The target is holo-[acyl-carrier-protein] synthase from Gammaproteobacteria, and the binder is a nanobody.

Target sequence: MIVSIGTDICSLSRIESAWRRFGDRFVERVLSAGERRAFYELAVANRAAYLCKRFAAKEALGKALGTGIGAGISWQHMEVRRRRGEAPEVVLSGEAKVRADAMGVERIHLSLSDEKDFALAFAVFESR
Starting nanobody sequence: EVQLVESGGGLVQAGESLRLSCAASGSIFDKDLAGWYRQPPGKQREGVAAILSASLILYAESVKGRFAISKANAKNTVYLQMNSLRPEDTAVYYCKVEALSGNYWGQGTQVTVSS

Modelled complex:
């Protein structure tokens, strides 16, 4: 049963501007430790797109939780893992996990797409 | 086109507070990157604070804990609350909004903090 959905669209140029201004502090705020390792392994030219997709994904997850990010829900409570050729996998922790569990969420589906200057994320929270 | 007008600057004593406002002639959306910059006398313009979404706000290290940025999209206004002001905060403060339609700057408002 679908219990919630969330979507978000993110501008690559605005993410690049924030990254240029705040450097690693921006990256550390948005990305988990695992995501930062993957991020720094990317060619520099691909890093902004990665950030934009993760930003959109986490905003979409926050909307699916019904709260948005804030009020106890942190960027660090969310990790998006992706292996080549596979769908993205979402791992929740902290208060985000607590809320998802309280909603009866057993599976999280995430789809990411990008085109030109935008990234889109679509999250589906599923119960039994 | 969006025009930005800053207000709320002035002369204050060290330790006092000021609230800057940046009124936009057009809509400010949740996804628009809004921020404040400042240019101290004889120095380059530097970033002070930025708000990327309701959930993500970034500050320059020199103002963290003293300044607070907010965005009231319904009023097309961006704010900067400046507390515990220091002489080093003396600068012309500029509002910037980065929207899909382009990047927009205000004309600036002078903040002078005397010791």

All structures and outcomes here are computed predictions; no experiment has yet tested any of them.

What happens when two leucines of the nanobody change together, Leu56 to Phe in CDR2 and Leu100 to Ile in CDR3?

This double mutant is expected to bind about as well as the parent, which stays unchanged. Leu56 lies against the target's Phe26, Arg29, Phe55 and Trp75; Phe56 keeps all four and adds Val30. Ile100 still touches the target's Phe118, as Leu100 does. Both substitutions swap one apolar side chain for another, which may be why so little changes.

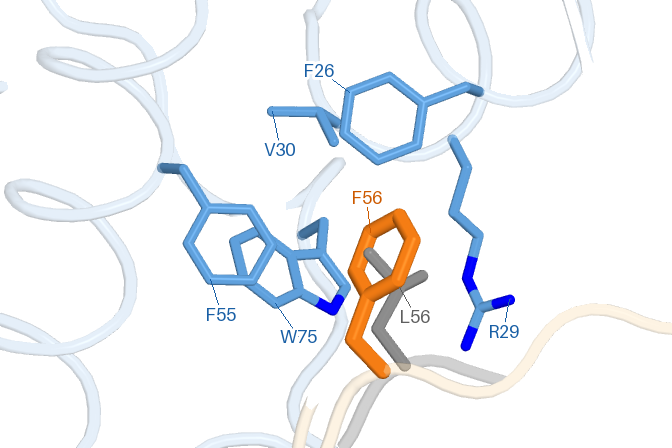
Close-up of Leu56 to Phe, with the old side chain gray, the new one orange, and the target's Phe26, Arg29, Val30, Phe55 and Trp75 blue. Each close-up shows one of several predicted models, with close polar atoms joined by dashes; some don't hold up in repeat predictions, and the text doesn't count them.

Next, a position in the middle of CDR2: what does Leu52 to Thr do?

The mutant is a far poorer predicted binder, so Leu52 stays. In the parent, Leu52 sits among the target's Ala18, Phe26 and Phe55. With Thr52 the model settles on no trustworthy placement, so there are no new contacts to read. A likely reason is that threonine is smaller and more polar than this apolar site suits.

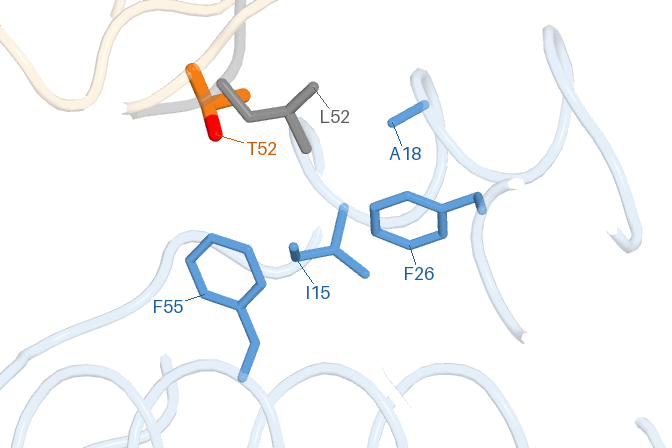
Close-up of Leu52 to Thr, with the target's Ile15, Ala18, Phe26 and Phe55.

Further along CDR2, how does the nanobody respond to Ser55 to Lys?

The substitution is predicted to destabilize the complex strongly, and the parent is kept. Ser55 is a small residue resting against the target's Ile69. Once lysine replaces it, the predicted pose can no longer be relied on. Perhaps a long, charged side chain is hard to accommodate where a small one sat beside an apolar residue.

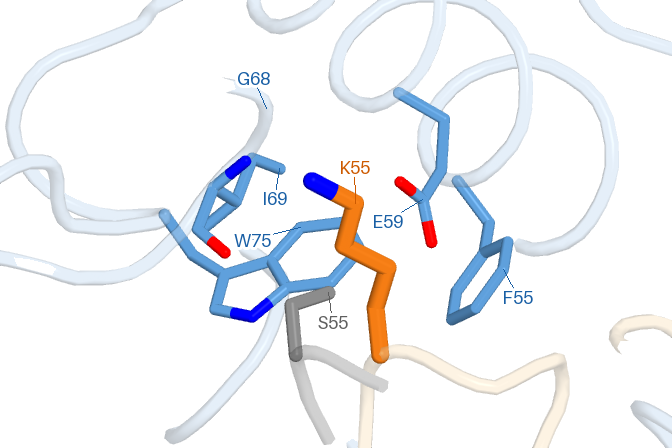
Close-up of Ser55 to Lys, the mutant laid onto the parent's pose, with the target's Phe55, Glu59, Gly68, Ile69 and Trp75.

Over in CDR1, what if a charge is removed, with Lys31 to Leu?

Predicted binding is about level with the parent's, and Lys31 remains. Lysine forms a salt bridge with the target's Asp8, but also lies near the like-charged Lys63. Leu31 loses both and touches the target's Ile9 instead, while the backbone hydrogen bond to Arg14 survives. The lost attraction may be offset by the lost repulsion and the new apolar contact.

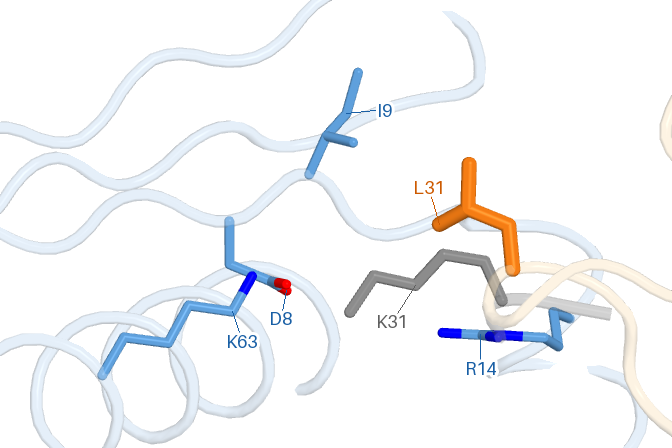
Close-up of Lys31 to Leu, with the target's Asp8, Ile9, Arg14 and Lys63.

Now Leu56 to Phe is made alone, with Leu100 left in place. Where does that leave the nanobody?

It is expected to be neither a stronger nor a weaker binder than the parent, which is retained. Phe56 again keeps the target's Phe26, Arg29, Phe55 and Trp75 and adds Val30, and the binder's Leu100 now also touches Arg14. The extra contacts bring no clear predicted gain, perhaps because leucine already covers this apolar patch well.

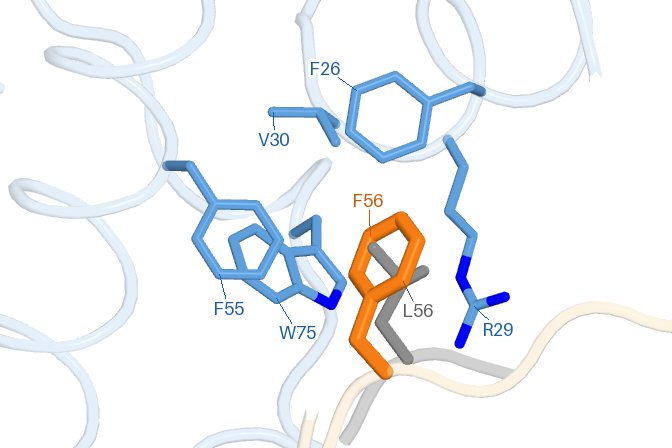
Close-up of Leu56 to Phe as a single substitution, with the target's Phe26, Arg29, Val30, Phe55 and Trp75.

One residue on, what does trimming a CDR2 side chain do, with Ile57 to Ala?

This mutant is a better predicted binder and becomes the new parent, so Ala57 is carried forward. The only listed contact at this position, a backbone hydrogen bond to the target's Arg29, is the same before and after. The contacts therefore do not explain the gain; they show only that the isoleucine side chain was making no listed contact of its own.

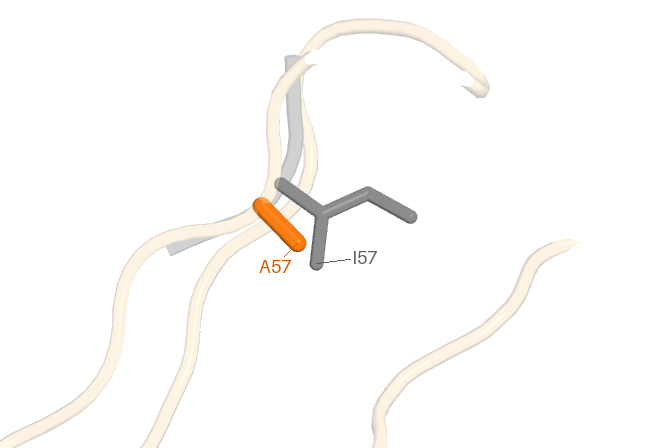
Close-up of Ile57 to Ala, where no target residue is close enough to be drawn.

With Ala57 in place, what follows from two neighboring CDR2 changes, Leu58 to Tyr and Tyr59 to Val?

The pair is expected to give a weaker binder, and neither change is kept. Tyr58 holds Leu58's contacts with the target's Phe22 and Phe26 and adds Arg25, while residue 59 keeps its backbone hydrogen bond to Arg25. Elsewhere, Ala57 loses its backbone hydrogen bond to Arg29, and the binder's Leu33 moves from Arg14 to Ser17. The bulkier, more polar Tyr58 may disturb its surroundings, but the two substitutions cannot be judged separately.

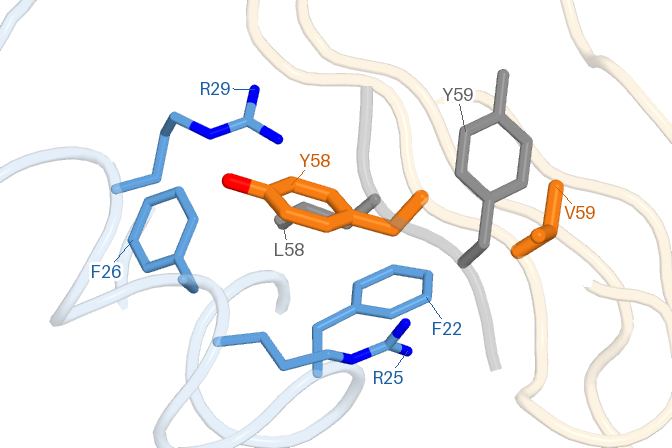
Close-up of Leu58 to Tyr and Tyr59 to Val, with the target's Phe22, Arg25, Phe26 and Arg29.

In CDR3, does ring size matter at the edge of the interface, with Leu100 to Phe?

The mutant is predicted to bind about as well as the parent, which does not change. Leucine and phenylalanine both touch a single target residue, Phe118. One apolar side chain seems to serve as well as another here.

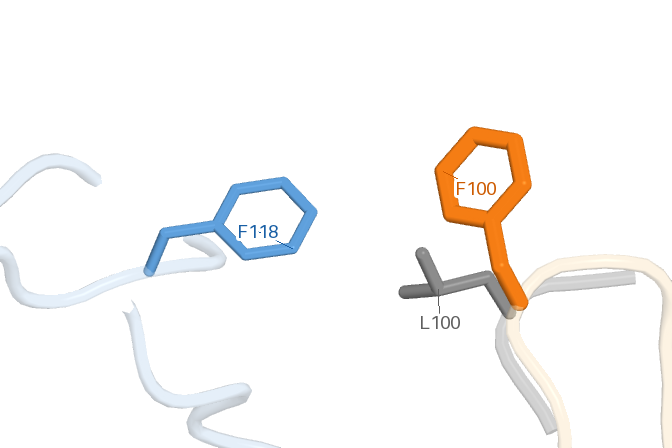
Close-up of Leu100 to Phe, with the target's Phe118.

What about changing CDR1 and CDR2 at once, Lys31 to Tyr and Leu56 to Gln?

The double mutant is a far poorer predicted binder, and the parent stands. Lys31 had its salt bridge with the target's Asp8, and Leu56 its contacts with Phe26, Arg29, Phe55 and Trp75. The new model gives no dependable pose, so what replaces them is unknown. Placing polar glutamine in an apolar patch is a plausible cause, though the pairing leaves the blame unassigned.

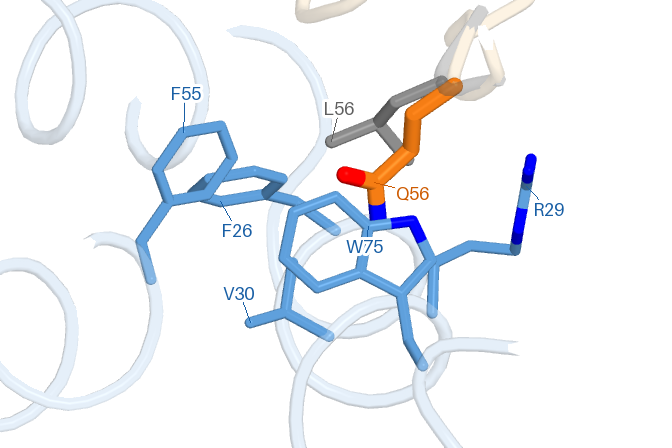
Close-up of Leu56 to Gln, the mutant laid onto the parent's pose, with the target's Phe26, Arg29, Val30, Phe55 and Trp75.

Two small CDR2 residues now grow, Ala50 to Met and Ser55 to Phe. Is bigger better?

Together they are predicted to destabilize the complex, and both are dropped. Ala50 touches only the target's Phe22; Met50 adds Ala18 and Arg21. Phe55 keeps the backbone hydrogen bond to Arg29 and the contact with Ile69, and adds Gly70. More contacts thus accompany a worse prediction. Crowding is one possible explanation, but either residue could be responsible.

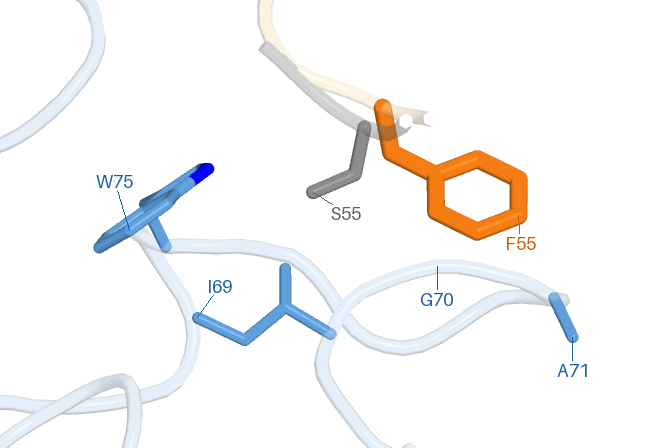
Close-up of Ser55 to Phe, with the target's Ile69, Gly70, Ala71 and Trp75.

Back at position 52 in CDR2, what does Leu52 to Phe bring?

The mutant is expected to be a stronger binder and becomes the parent, now carrying Phe52 and Ala57. Leu52 touched the target's Ala18, Phe26 and Phe55; Phe52 keeps these and adds Arg14 and Ile15. Nearby, the binder's Leu33 gains Ala18 and Leu56 gains Val30. A larger, aromatic and still apolar side chain probably fills this site more fully.

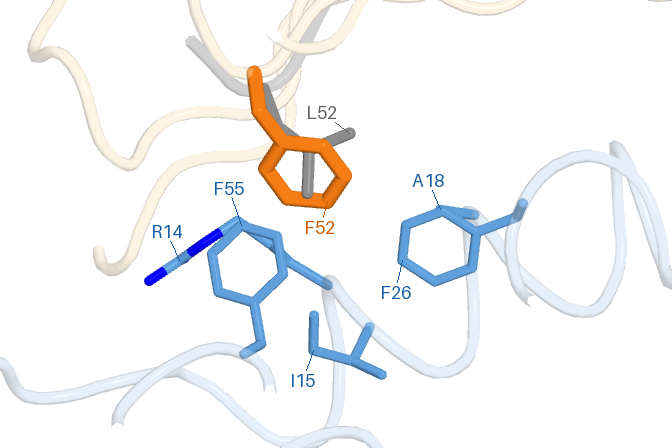
Close-up of Leu52 to Phe, with the target's Arg14, Ile15, Ala18, Phe26 and Phe55.

Would the same exchange work six residues later, with Leu58 to Phe?

Here the mutant is a poorer predicted binder, and Leu58 is retained. Both side chains touch the target's Phe22, Phe26 and Arg29. The one listed loss is elsewhere, where the binder's Glu98 no longer rests against Arg14. The contacts at position 58 do not account for the decline, though the ring's bulk may be a poor fit.

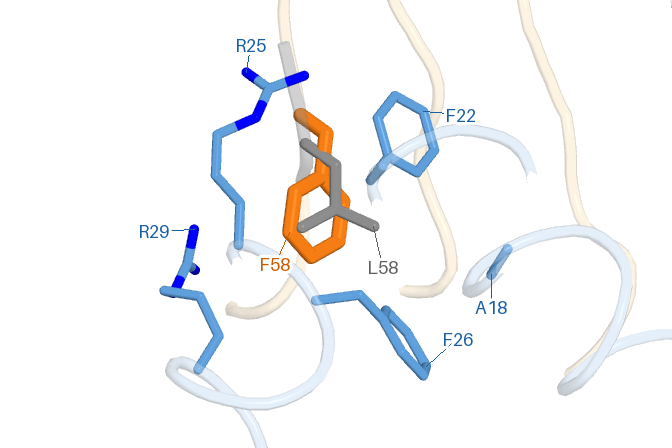
Close-up of Leu58 to Phe, with the target's Ala18, Phe22, Arg25, Phe26 and Arg29.

Two more CDR2 changes come together, Leu56 to Met and Tyr59 to Asp. How does the combination fare?

It is predicted to stabilize the complex, and the new parent carries Phe52, Met56, Ala57 and Asp59. Met56 keeps the target's Arg29, Val30, Phe55 and Trp75 and adds Phe26. Residue 59 keeps its backbone hydrogen bond to Arg25, and Asp59 adds a salt bridge to that arginine. The opposite charge offers a reasonable explanation, but the shares of the two substitutions remain unknown.

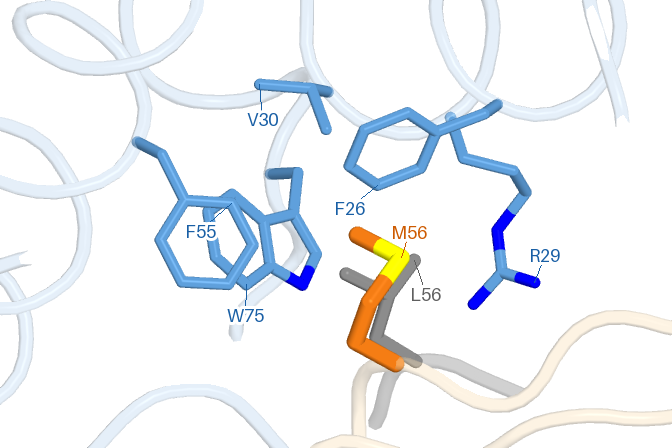
Close-up of Leu56 to Met, with the target's Phe26, Arg29, Val30, Phe55 and Trp75.

What if CDR2 takes both Ser55 to Lys and Leu58 to Trp?

The double mutant is expected to be a much weaker binder, and the parent remains. Lys55 still touches the target's Ile69, but the backbone hydrogen bonds to Arg29 and Trp75 are gone. Trp58 keeps Phe22 and Phe26 and adds Arg29, while the binder's Glu61 loses its salt bridge with Arg25. Two bulky replacements may shift the loop, with no way to divide the effect.

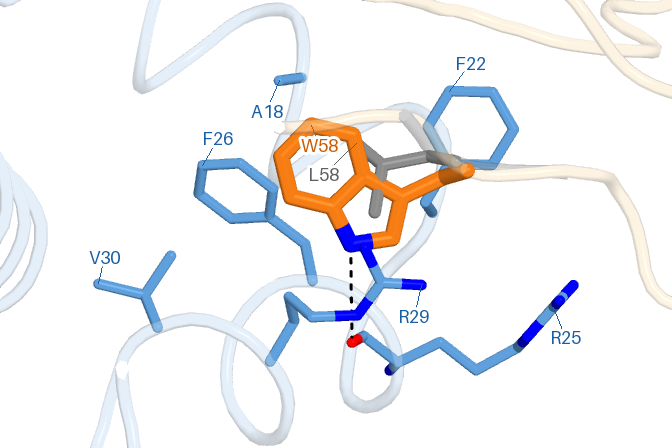
Close-up of Leu58 to Trp, with the target's Ala18, Phe22, Arg25, Phe26, Arg29 and Val30.

Next, Phe52 to Glu and Met56 to Gln put two polar side chains into CDR2. With what result?

Predicted binding falls sharply, so Phe52 and Met56 stay. Phe52 lay against the target's Arg14, Ile15, Ala18, Phe26 and Phe55, and Met56 against Phe26, Arg29, Val30, Phe55 and Trp75. No credible pose emerges for the mutant. Polar groups probably suit these largely apolar surroundings badly, although the two changes are not separated.

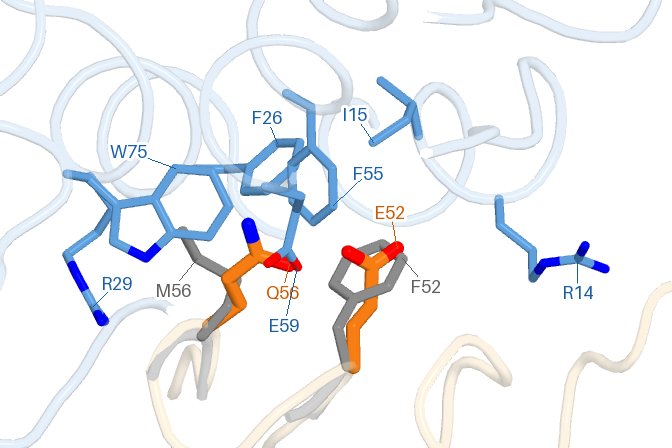
Close-up of Phe52 to Glu and Met56 to Gln, the mutant laid onto the parent's pose, with the target's Arg14, Ile15, Phe26, Arg29, Phe55, Glu59 and Trp75.

In CDR3, does losing a methyl group matter, with Ala99 to Gly?

The mutant is predicted to be on a par with the parent, which is left as it was. Residue 99 makes a backbone hydrogen bond to the target's Arg14 in both. Since that bond does not come from the side chain, the small effect is unsurprising.

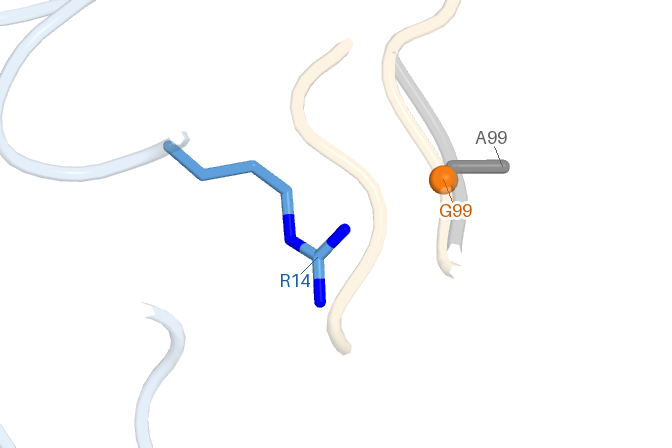
Close-up of Ala99 to Gly, with the target's Arg14.

At the start of CDR2, what does Ala50 to Thr do?

It makes a far poorer predicted binder, and Ala50 is kept. Thr50 still touches the target's Phe22 and even gains a hydrogen bond to Arg21, but the binder's Leu33 loses its contact with Ala18. The added bulk or polarity may cost more than the new bond returns.

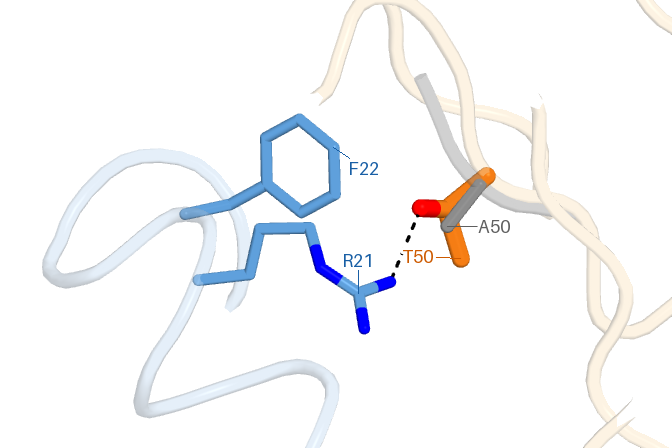
Close-up of Ala50 to Thr, with the target's Arg21 and Phe22.

And Phe52 to Tyr with Asp59 to Ser, both in CDR2?

This pair is predicted to destabilize the complex severely, and neither substitution is adopted. Of Phe52's five target neighbors, Tyr52 keeps only Phe55. Ser59 retains the backbone hydrogen bond to Arg25 but not the salt bridge. Tyrosine's added polarity and the lost negative charge could each contribute, and the model does not separate them.

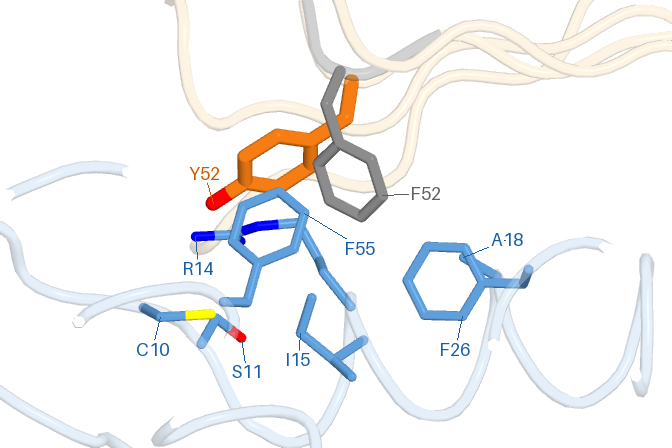
Close-up of Phe52 to Tyr, with the target's Cys10, Ser11, Arg14, Ile15, Ala18, Phe26 and Phe55.

The overall best is therefore the parent that carries Phe52, Met56, Ala57 and Asp59, expected to be a far stronger binder than the starting nanobody.

Final nanobody sequence: EVQLVESGGGLVQAGESLRLSCAASGSIFDKDLAGWYRQPPGKQREGVAAIFSASMALDAESVKGRFAISKANAKNTVYLQMNSLRPEDTAVYYCKVEALSGNYWGQGTQVTVSS

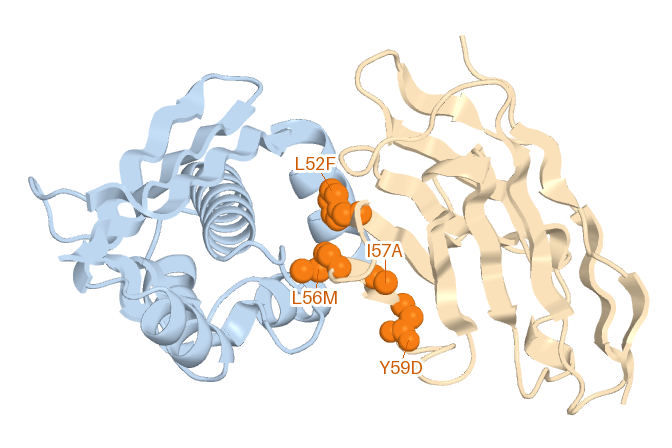
The whole final complex, target pale blue and nanobody pale orange, with the side chains that differ from the start shown as orange spheres.

What does this target want from a binder? The predictions favor an apolar core in CDR2 facing the target's Phe26 and Phe55. Position 52 carries much of it: phenylalanine is favored over leucine, and threonine does badly. Glutamate and tyrosine also fail there, though each was tested with a second change. Position 56 accepts leucine, phenylalanine or methionine; glutamine appears only in failing pairs, so it is suspect rather than proven harmful.

Size matters around that core. Leucine is favored at 58, where phenylalanine alone is worse and tyrosine and tryptophan appear only in losing pairs. Small residues are favored at 50, 55 and 57, and lysine at 55 is best avoided.

The target's arginines favor acidic partners: the binder's Glu61 and Asp59 pair with Arg25, and Glu98 with Arg21. Asp59 arrived together with Met56, so its own value is uncertain. Lys31 pairs with Asp8, yet leucine does about as well. Positions 99 and 100 tolerate the modest changes tried, provided 100 stays apolar. Above all, added contacts alone are a poor guide: several mutants gain them and are still predicted to bind less well.